# Minibinder design against a bacterial DUF5615 domain-containing protein

Target sequence: MDYATAGHRPAKVLIDECLSPTLALLARRRGLSASTHVRWIGLGGEGDWRVVGYAIEQGFALVTNNRTDFTRLLAHEPNHPGLICINVAHGRNSLHVQQKLFAHALNEIGTERLPGTIVDVTLDTDGTVRITGSASHRMTQGRACGNTAGN

Starting binder: PERAELLGAEIADDDSLVLTFRFEGIEQEVIVPEDEGSDDMTYTVELTAADGSTRTLTFPDVRVPPESVTTLDINN

The predicted pose of the binder on its target:
Amino acid sequence: MDYATAGHRPAKVLIDECLSPTLALLARRRGLSASTHVRWIGLGGEGDWRVVGYAIEQGFALVTNNRTDFTRLLAHEPNHPGLICINVAHGRNSLHVQQKLFAHALNEIGTERLPGTIVDVTLDTDGTVRITGSASHRMTQGRACGNTAGN
Amino acid sequence: PERAELLGAEIADDDSLVLTFRFEGIEQEVIVPEDEGSDDMTYTVELTAADGSTRTLTFPDVRVPPESVTTLDINN
């Protein structure tokens, strides 16, 4: 049974203020039922350090489009619950693109734990979704997702 | 200006975003159209008026989901 013992470890995610709150709804739809958005828990407008501290304390993986700031804040936190970065080229950052990229990330890493890992989800200029991982406990998933939304 | 109330939001089984509005006393569910390729972080939807005509409403995604009923101006 591929689910009963290994797969009941869904991360819960905390969506950063600069991303759509609908990503938290999507995470919940995908079984990450405790997922939320910073605005929903009273952290809207707070500094990134406060958001990171809360996520570590409460066991949230973070989802952001600000890789640089969040990676810097997590540099001294080897036990952080994980970071998912949504990287979208300028002019392509529609709400549906955010949802598409996040859904791909959840599909690719939903059965693996994220602690200490930074996962980058990138929409390439040709429409390909690419997911790569990095960290001290590296779980590299550097593959292009060439399937289009043609289904 | 004409106004609508955003009452709620949910993700449907097919991952589409469904918003519930009240406009001119009529509650209606609207499926947010897929991908328009914009950085403006807004939703654009069409609402049906009481006379059967359509109105276009554009609003920022920070209003979804509402903490309380949110009033939006149609020509905003």

All structures and binding outcomes described here were computed predictions, not laboratory measurements.

## D13Y+E34N

Binder D13 formed a salt bridge with target R29, and binder E34 lay against target H96. The predicted outcome of replacing both was a large decline in binding. The mutant had no reliable placement, so the missing salt bridge was only a plausible cause.

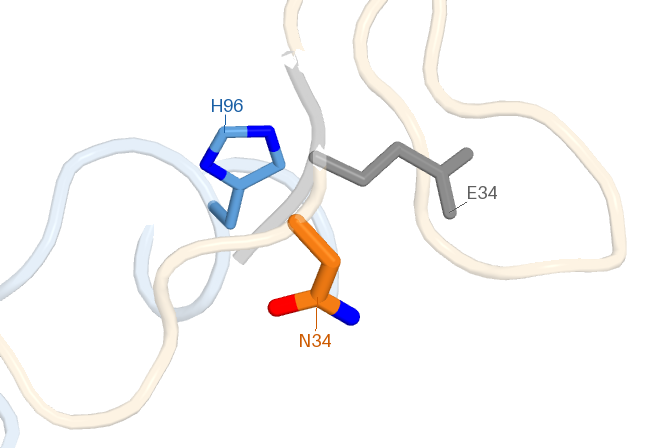
E34N beside target H96, with the old side chain in gray, the new one in orange and target residues in blue. The close-ups each come from a single predicted structure, whose polar contacts are dashed; the text follows the consensus of the predictions, so the two can differ.

## D13Q+L17K

This mutant replaced D13, the partner of target R29, and L17, which rested on target T22. Modelled binding moved sharply downward from the running best. No dependable pose emerged. Removing an acid and adding a lysine may both have suited this arginine-bearing surface poorly.

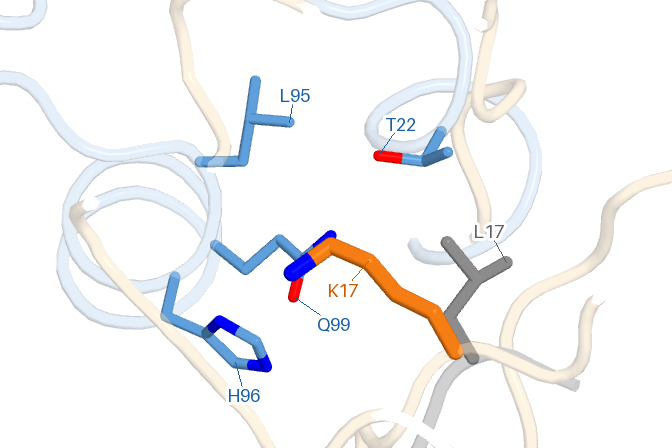
L17K, laid onto the earlier design's pose, with target T22, L95, H96 and Q99.

## D35F+D61E

Binder D35 grazed target S94 and H96, while binder D61 hydrogen-bonded to target S20 and touched target L95. In this mutant, predicted recognition was far poorer than in the running best. Its placement was uncertain. Glutamate kept the charge at 61, so its extra length may have mattered, as may the new phenylalanine.

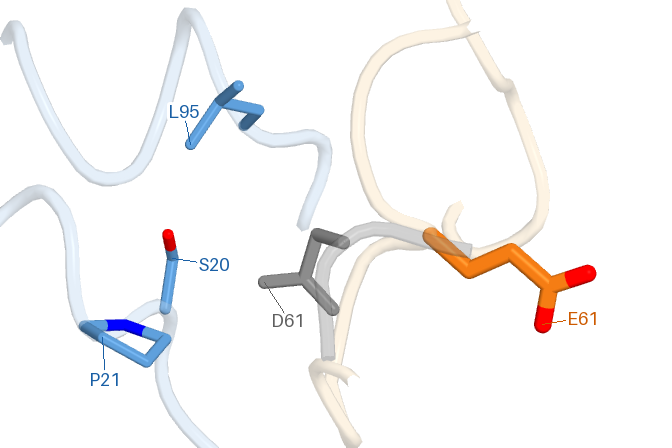
D61E with target S20, P21 and L95.

## D61Q+N75S

Binder D61 met target S20 and L95, whereas binder N75 had no consistent partner. Relative to the running best, the mutant was predicted to bind worse. Q61 kept the hydrogen bond and reached target P21, and binder D15 gained a backbone hydrogen bond with target Q99. However, binder positions 61 and 41 both lost their packing against target L95, which may have outweighed those gains.

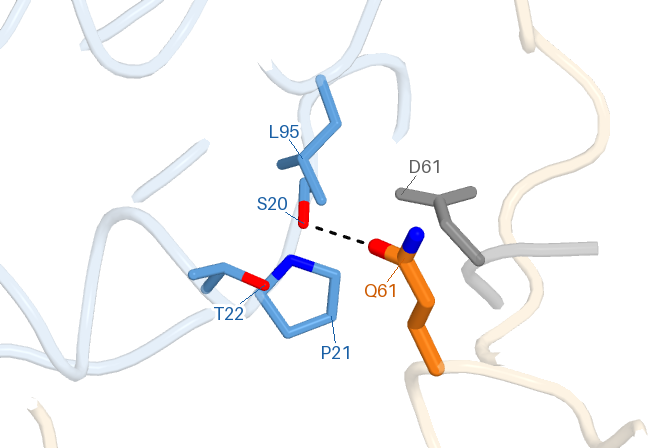
D61Q with target S20, P21, T22 and L95.

## V62S+V64I

In a binder loop, V62 leaned on target R39 and V64 only brushed target P21 and T22. With both mutated, the modelled complex seemed more tightly bound, and this became the running best. S62 kept the R39 contact, I64 settled against T22, and binder D61 gained contact with P21. The slightly larger isoleucine probably fitted the target helix better, though neither mutation was tested alone.

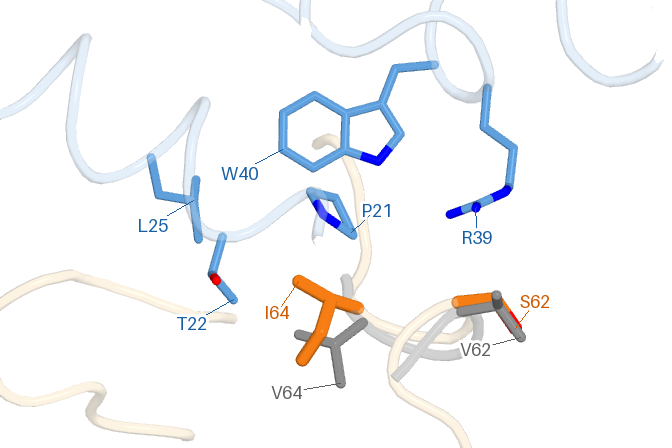
V62S+V64I with target P21, T22, L25, R39 and W40.

## A9E+D61T

Binder A9 skimmed target L25, and binder D61 sat among target S20, P21 and L95. The computed outcome was a steep decline in binding, with no trustworthy pose. A charge beside L25 could have been costly, but every mutant lacking D61 had fallen behind, suggesting a preference for aspartate's short, charged side chain.

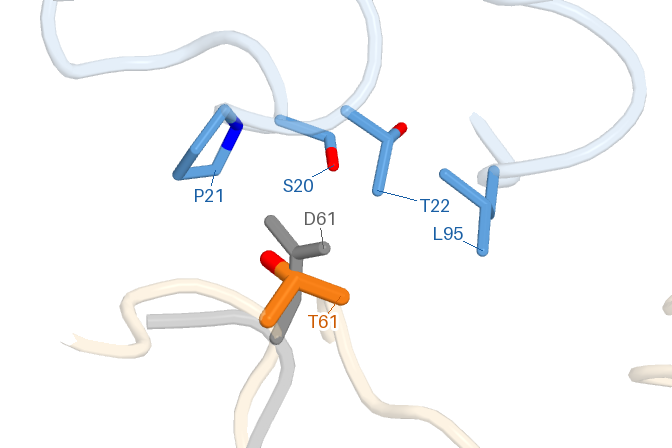
D61T with target S20, P21, T22 and L95.

## E34F+D40E

Binder E34 touched target H96, and binder D40 made no lasting contact. Per the model, binding moved neither up nor down appreciably, and the running best stood. F34 made a backbone hydrogen bond with H96 and lay across target Q99, K100 and A103, while E40 stayed free. Binder D61 lost its contact with target P21, perhaps offsetting the added packing.

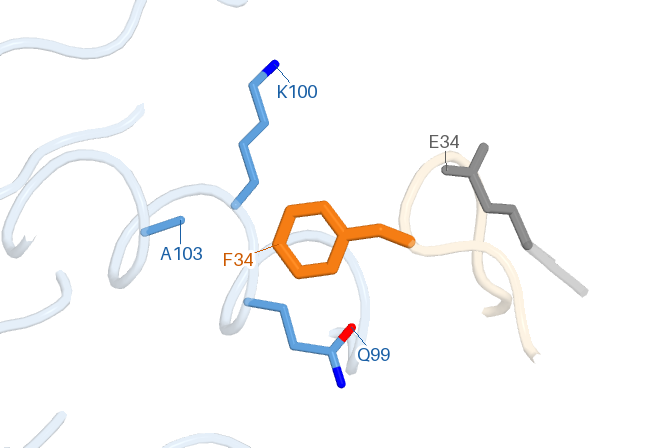
E34F with target Q99, K100 and A103, the old binder laid onto the new pose.

## D40P+Y43F

Binder D40 had no steady partner, and Y43, on the fourth strand, rested against target L95. Predicted recognition by this mutant was much poorer. The binder sat differently, with F43 against target T22 and L25 and P40 just reaching target P21. Either a proline-stiffened loop or the missing hydroxyl could have disfavored the earlier arrangement.

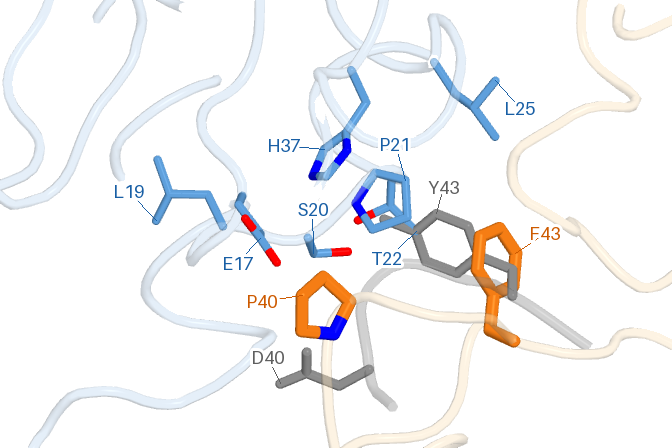
D40P+Y43F with target E17, L19, S20, P21, T22, L25 and H37, the old binder laid onto the new pose.

## I11H+A12L

On the binder's first strand, I11 nestled against target L25, L26 and R29, and A12 grazed R29. The mutant was expected to bind worse than the running best. H11 contacted target T22, L25 and L26, and both new residues made backbone hydrogen bonds with R29. A polar ring was probably a poorer match than isoleucine for the two target leucines.

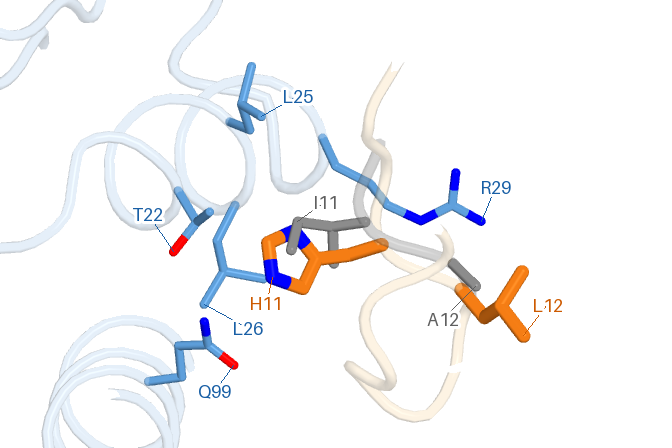
I11H+A12L with target T22, L25, L26, R29 and Q99.

## L17F+S62Q

Binder L17 touched target T22, and binder S62 touched target R39. With larger residues at both positions, the computed complex seemed more loosely bound. Both contacts survived, and Q62 added a backbone hydrogen bond with R39, so the contacts did not explain the decline.

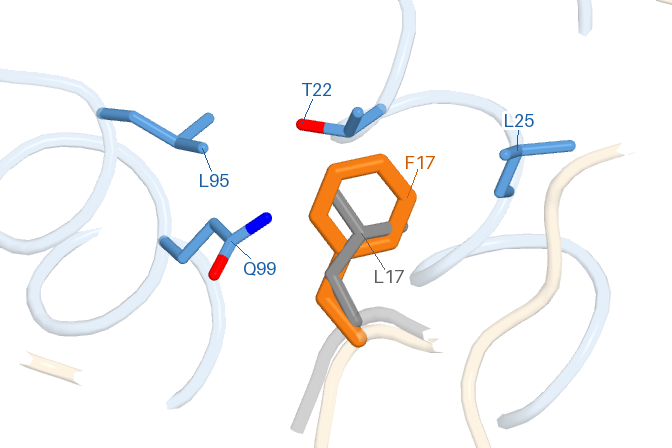
L17F with target T22, L25, L95 and Q99.

## A9V+E36W

Binder A9 and E36 made only glancing contact with target L25 and H96, respectively. The predicted result of mutating them was a decline in binding. V9 now pressed against L25, but W36 scarcely reached target S94. Leaving a large aromatic group without a real partner may have cost more than valine contributed.

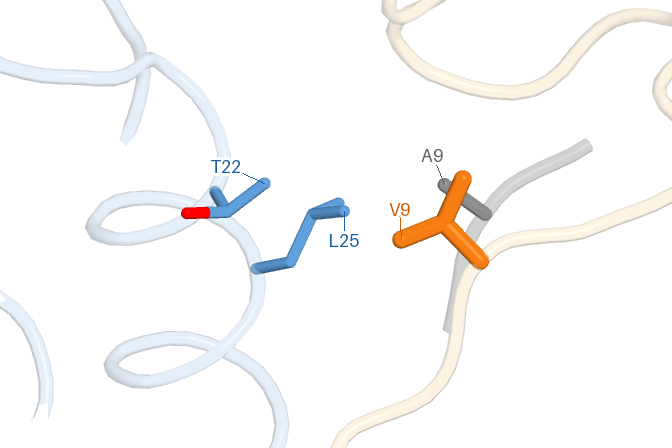
A9V with target T22 and L25.

## S62D+I64Y

Binder S62 and I64 lay against target R39 and T22, respectively. Per the model, binding moved downward. The pose shifted: D62 formed no steady contact despite its charge being opposite to that of R39, and Y64 only skimmed target P21. Binder D61 and P66 lost their packing against target P21 and W40. Tyrosine may have been too bulky, displacing the loop.

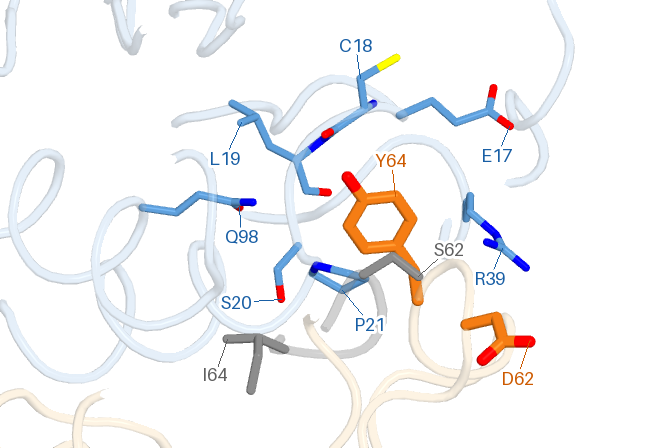
S62D+I64Y with target E17 to P21, R39 and Q98, the old binder laid onto the new pose.

## M41A+E67N

Binder M41 rested on target L95, and binder E67 had no regular partner. Predicted recognition was about equal to that of the running best, which was retained. A41 hardly reached L95 and N67 remained free, suggesting that methionine's packing contributed little.

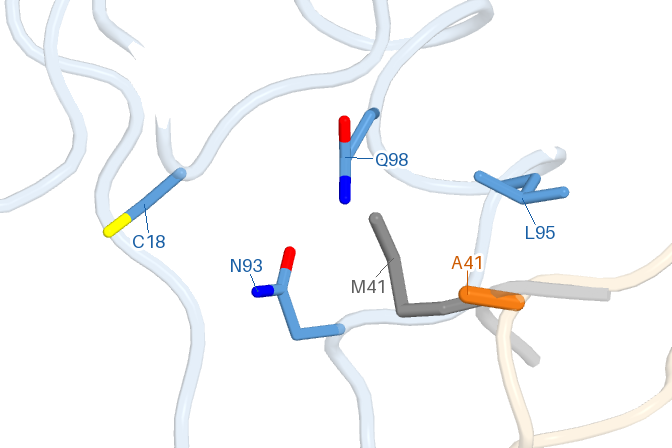
M41A with target C18, N93, L95 and Q98.

## P65R

Binder P65 only brushed target W40. This single mutant was predicted to bind better and became the running best. R65 lay against the tryptophan and hydrogen-bonded to its backbone, although binder D61 lost contact with target P21. Arginine probably helped by offering both a long surface for packing and a hydrogen-bond donor.

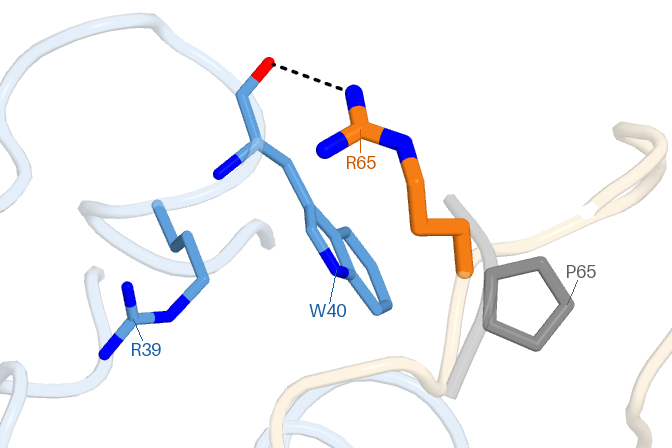
P65R with target R39 and W40.

## A9L+I64F

Binder A9 grazed target L25, while binder I64 touched target T22 and made a backbone hydrogen bond with target W40. With both enlarged, the modelled complex seemed far more loosely bound. L9 met T22 and L25, and F64 met L25 and W40, keeping the backbone bond. Further contacts appeared elsewhere, but binder E34 lost a hydrogen bond to target H96. The contacts did not readily explain so large a drop, though crowding around L25 was possible.

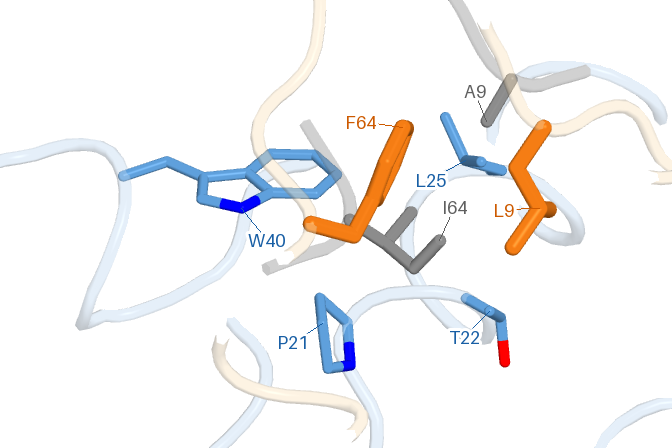
A9L+I64F with target P21, T22, L25 and W40.

## I11M+E36Q

Binder I11 contacted target L25, L26 and R29, and binder E36 had no stable contact. The predicted outcome was an improvement in binding, and both mutations were kept. M11 retained those partners and added target T22, which binder Y43 also reached, while binder E34 lost its hydrogen bond to target H96. Since Q36 stayed free, methionine's flexible, nonpolar reach was the likelier cause, though it was not isolated.

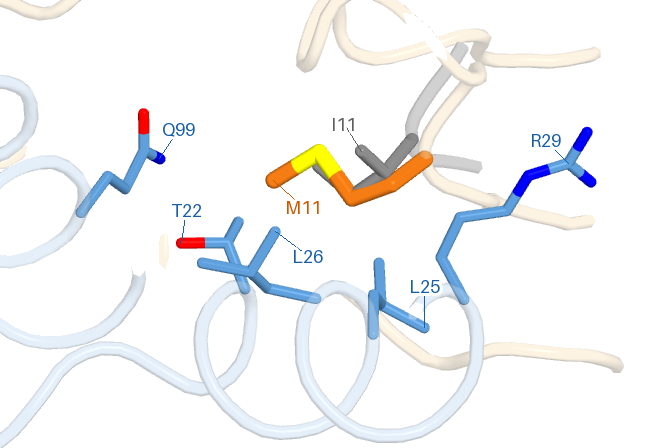
I11M with target T22, L25, L26, R29 and Q99.

## I11M+E36Q+V62S+V64I+P65R

The overall best design carried these five mutations. It was predicted to bind far better than the start, through a confidently modelled interface.

Final binder: PERAELLGAEMADDDSLVLTFRFEGIEQEVIVPEDQGSDDMTYTVELTAADGSTRTLTFPDSRIRPESVTTLDINN

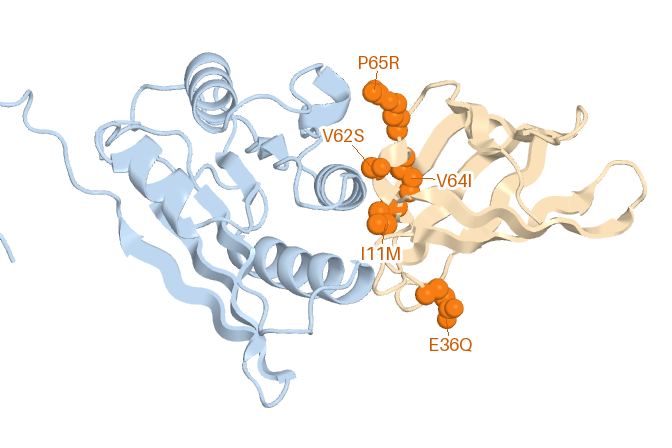
The final complex, with the target in pale blue, the binder in pale orange and side chains that differ from the start as orange spheres.

Along the target helix bearing T22, L25 and L26, the predictions favored nonpolar, non-aromatic side chains: binder M11 and L17. Beside them, binder D13 and D15 paired with target R29 and R30, although D15 was never varied. Binder Y43 spanned target T22 and L95 and hydrogen-bonded to target Q99.

At target S20, R39 and W40, the predictions favored a binder loop with aspartate at 61, small serine at 62, isoleucine at 64 and arginine at 65, followed by P66 against target R28 and W40. Only R65 was shown to help on its own. Binder positions 34 and 41 appeared more tolerant.

Judging from paired mutations, the predictions argued against replacing binder D13 or D61, putting polar residues at 11 or 17, enlarging A9, placing aromatic rings at 17 or 64, and combining D40P with Y43F. They appeared to favor side chains sized to this surface over simply adding contacts.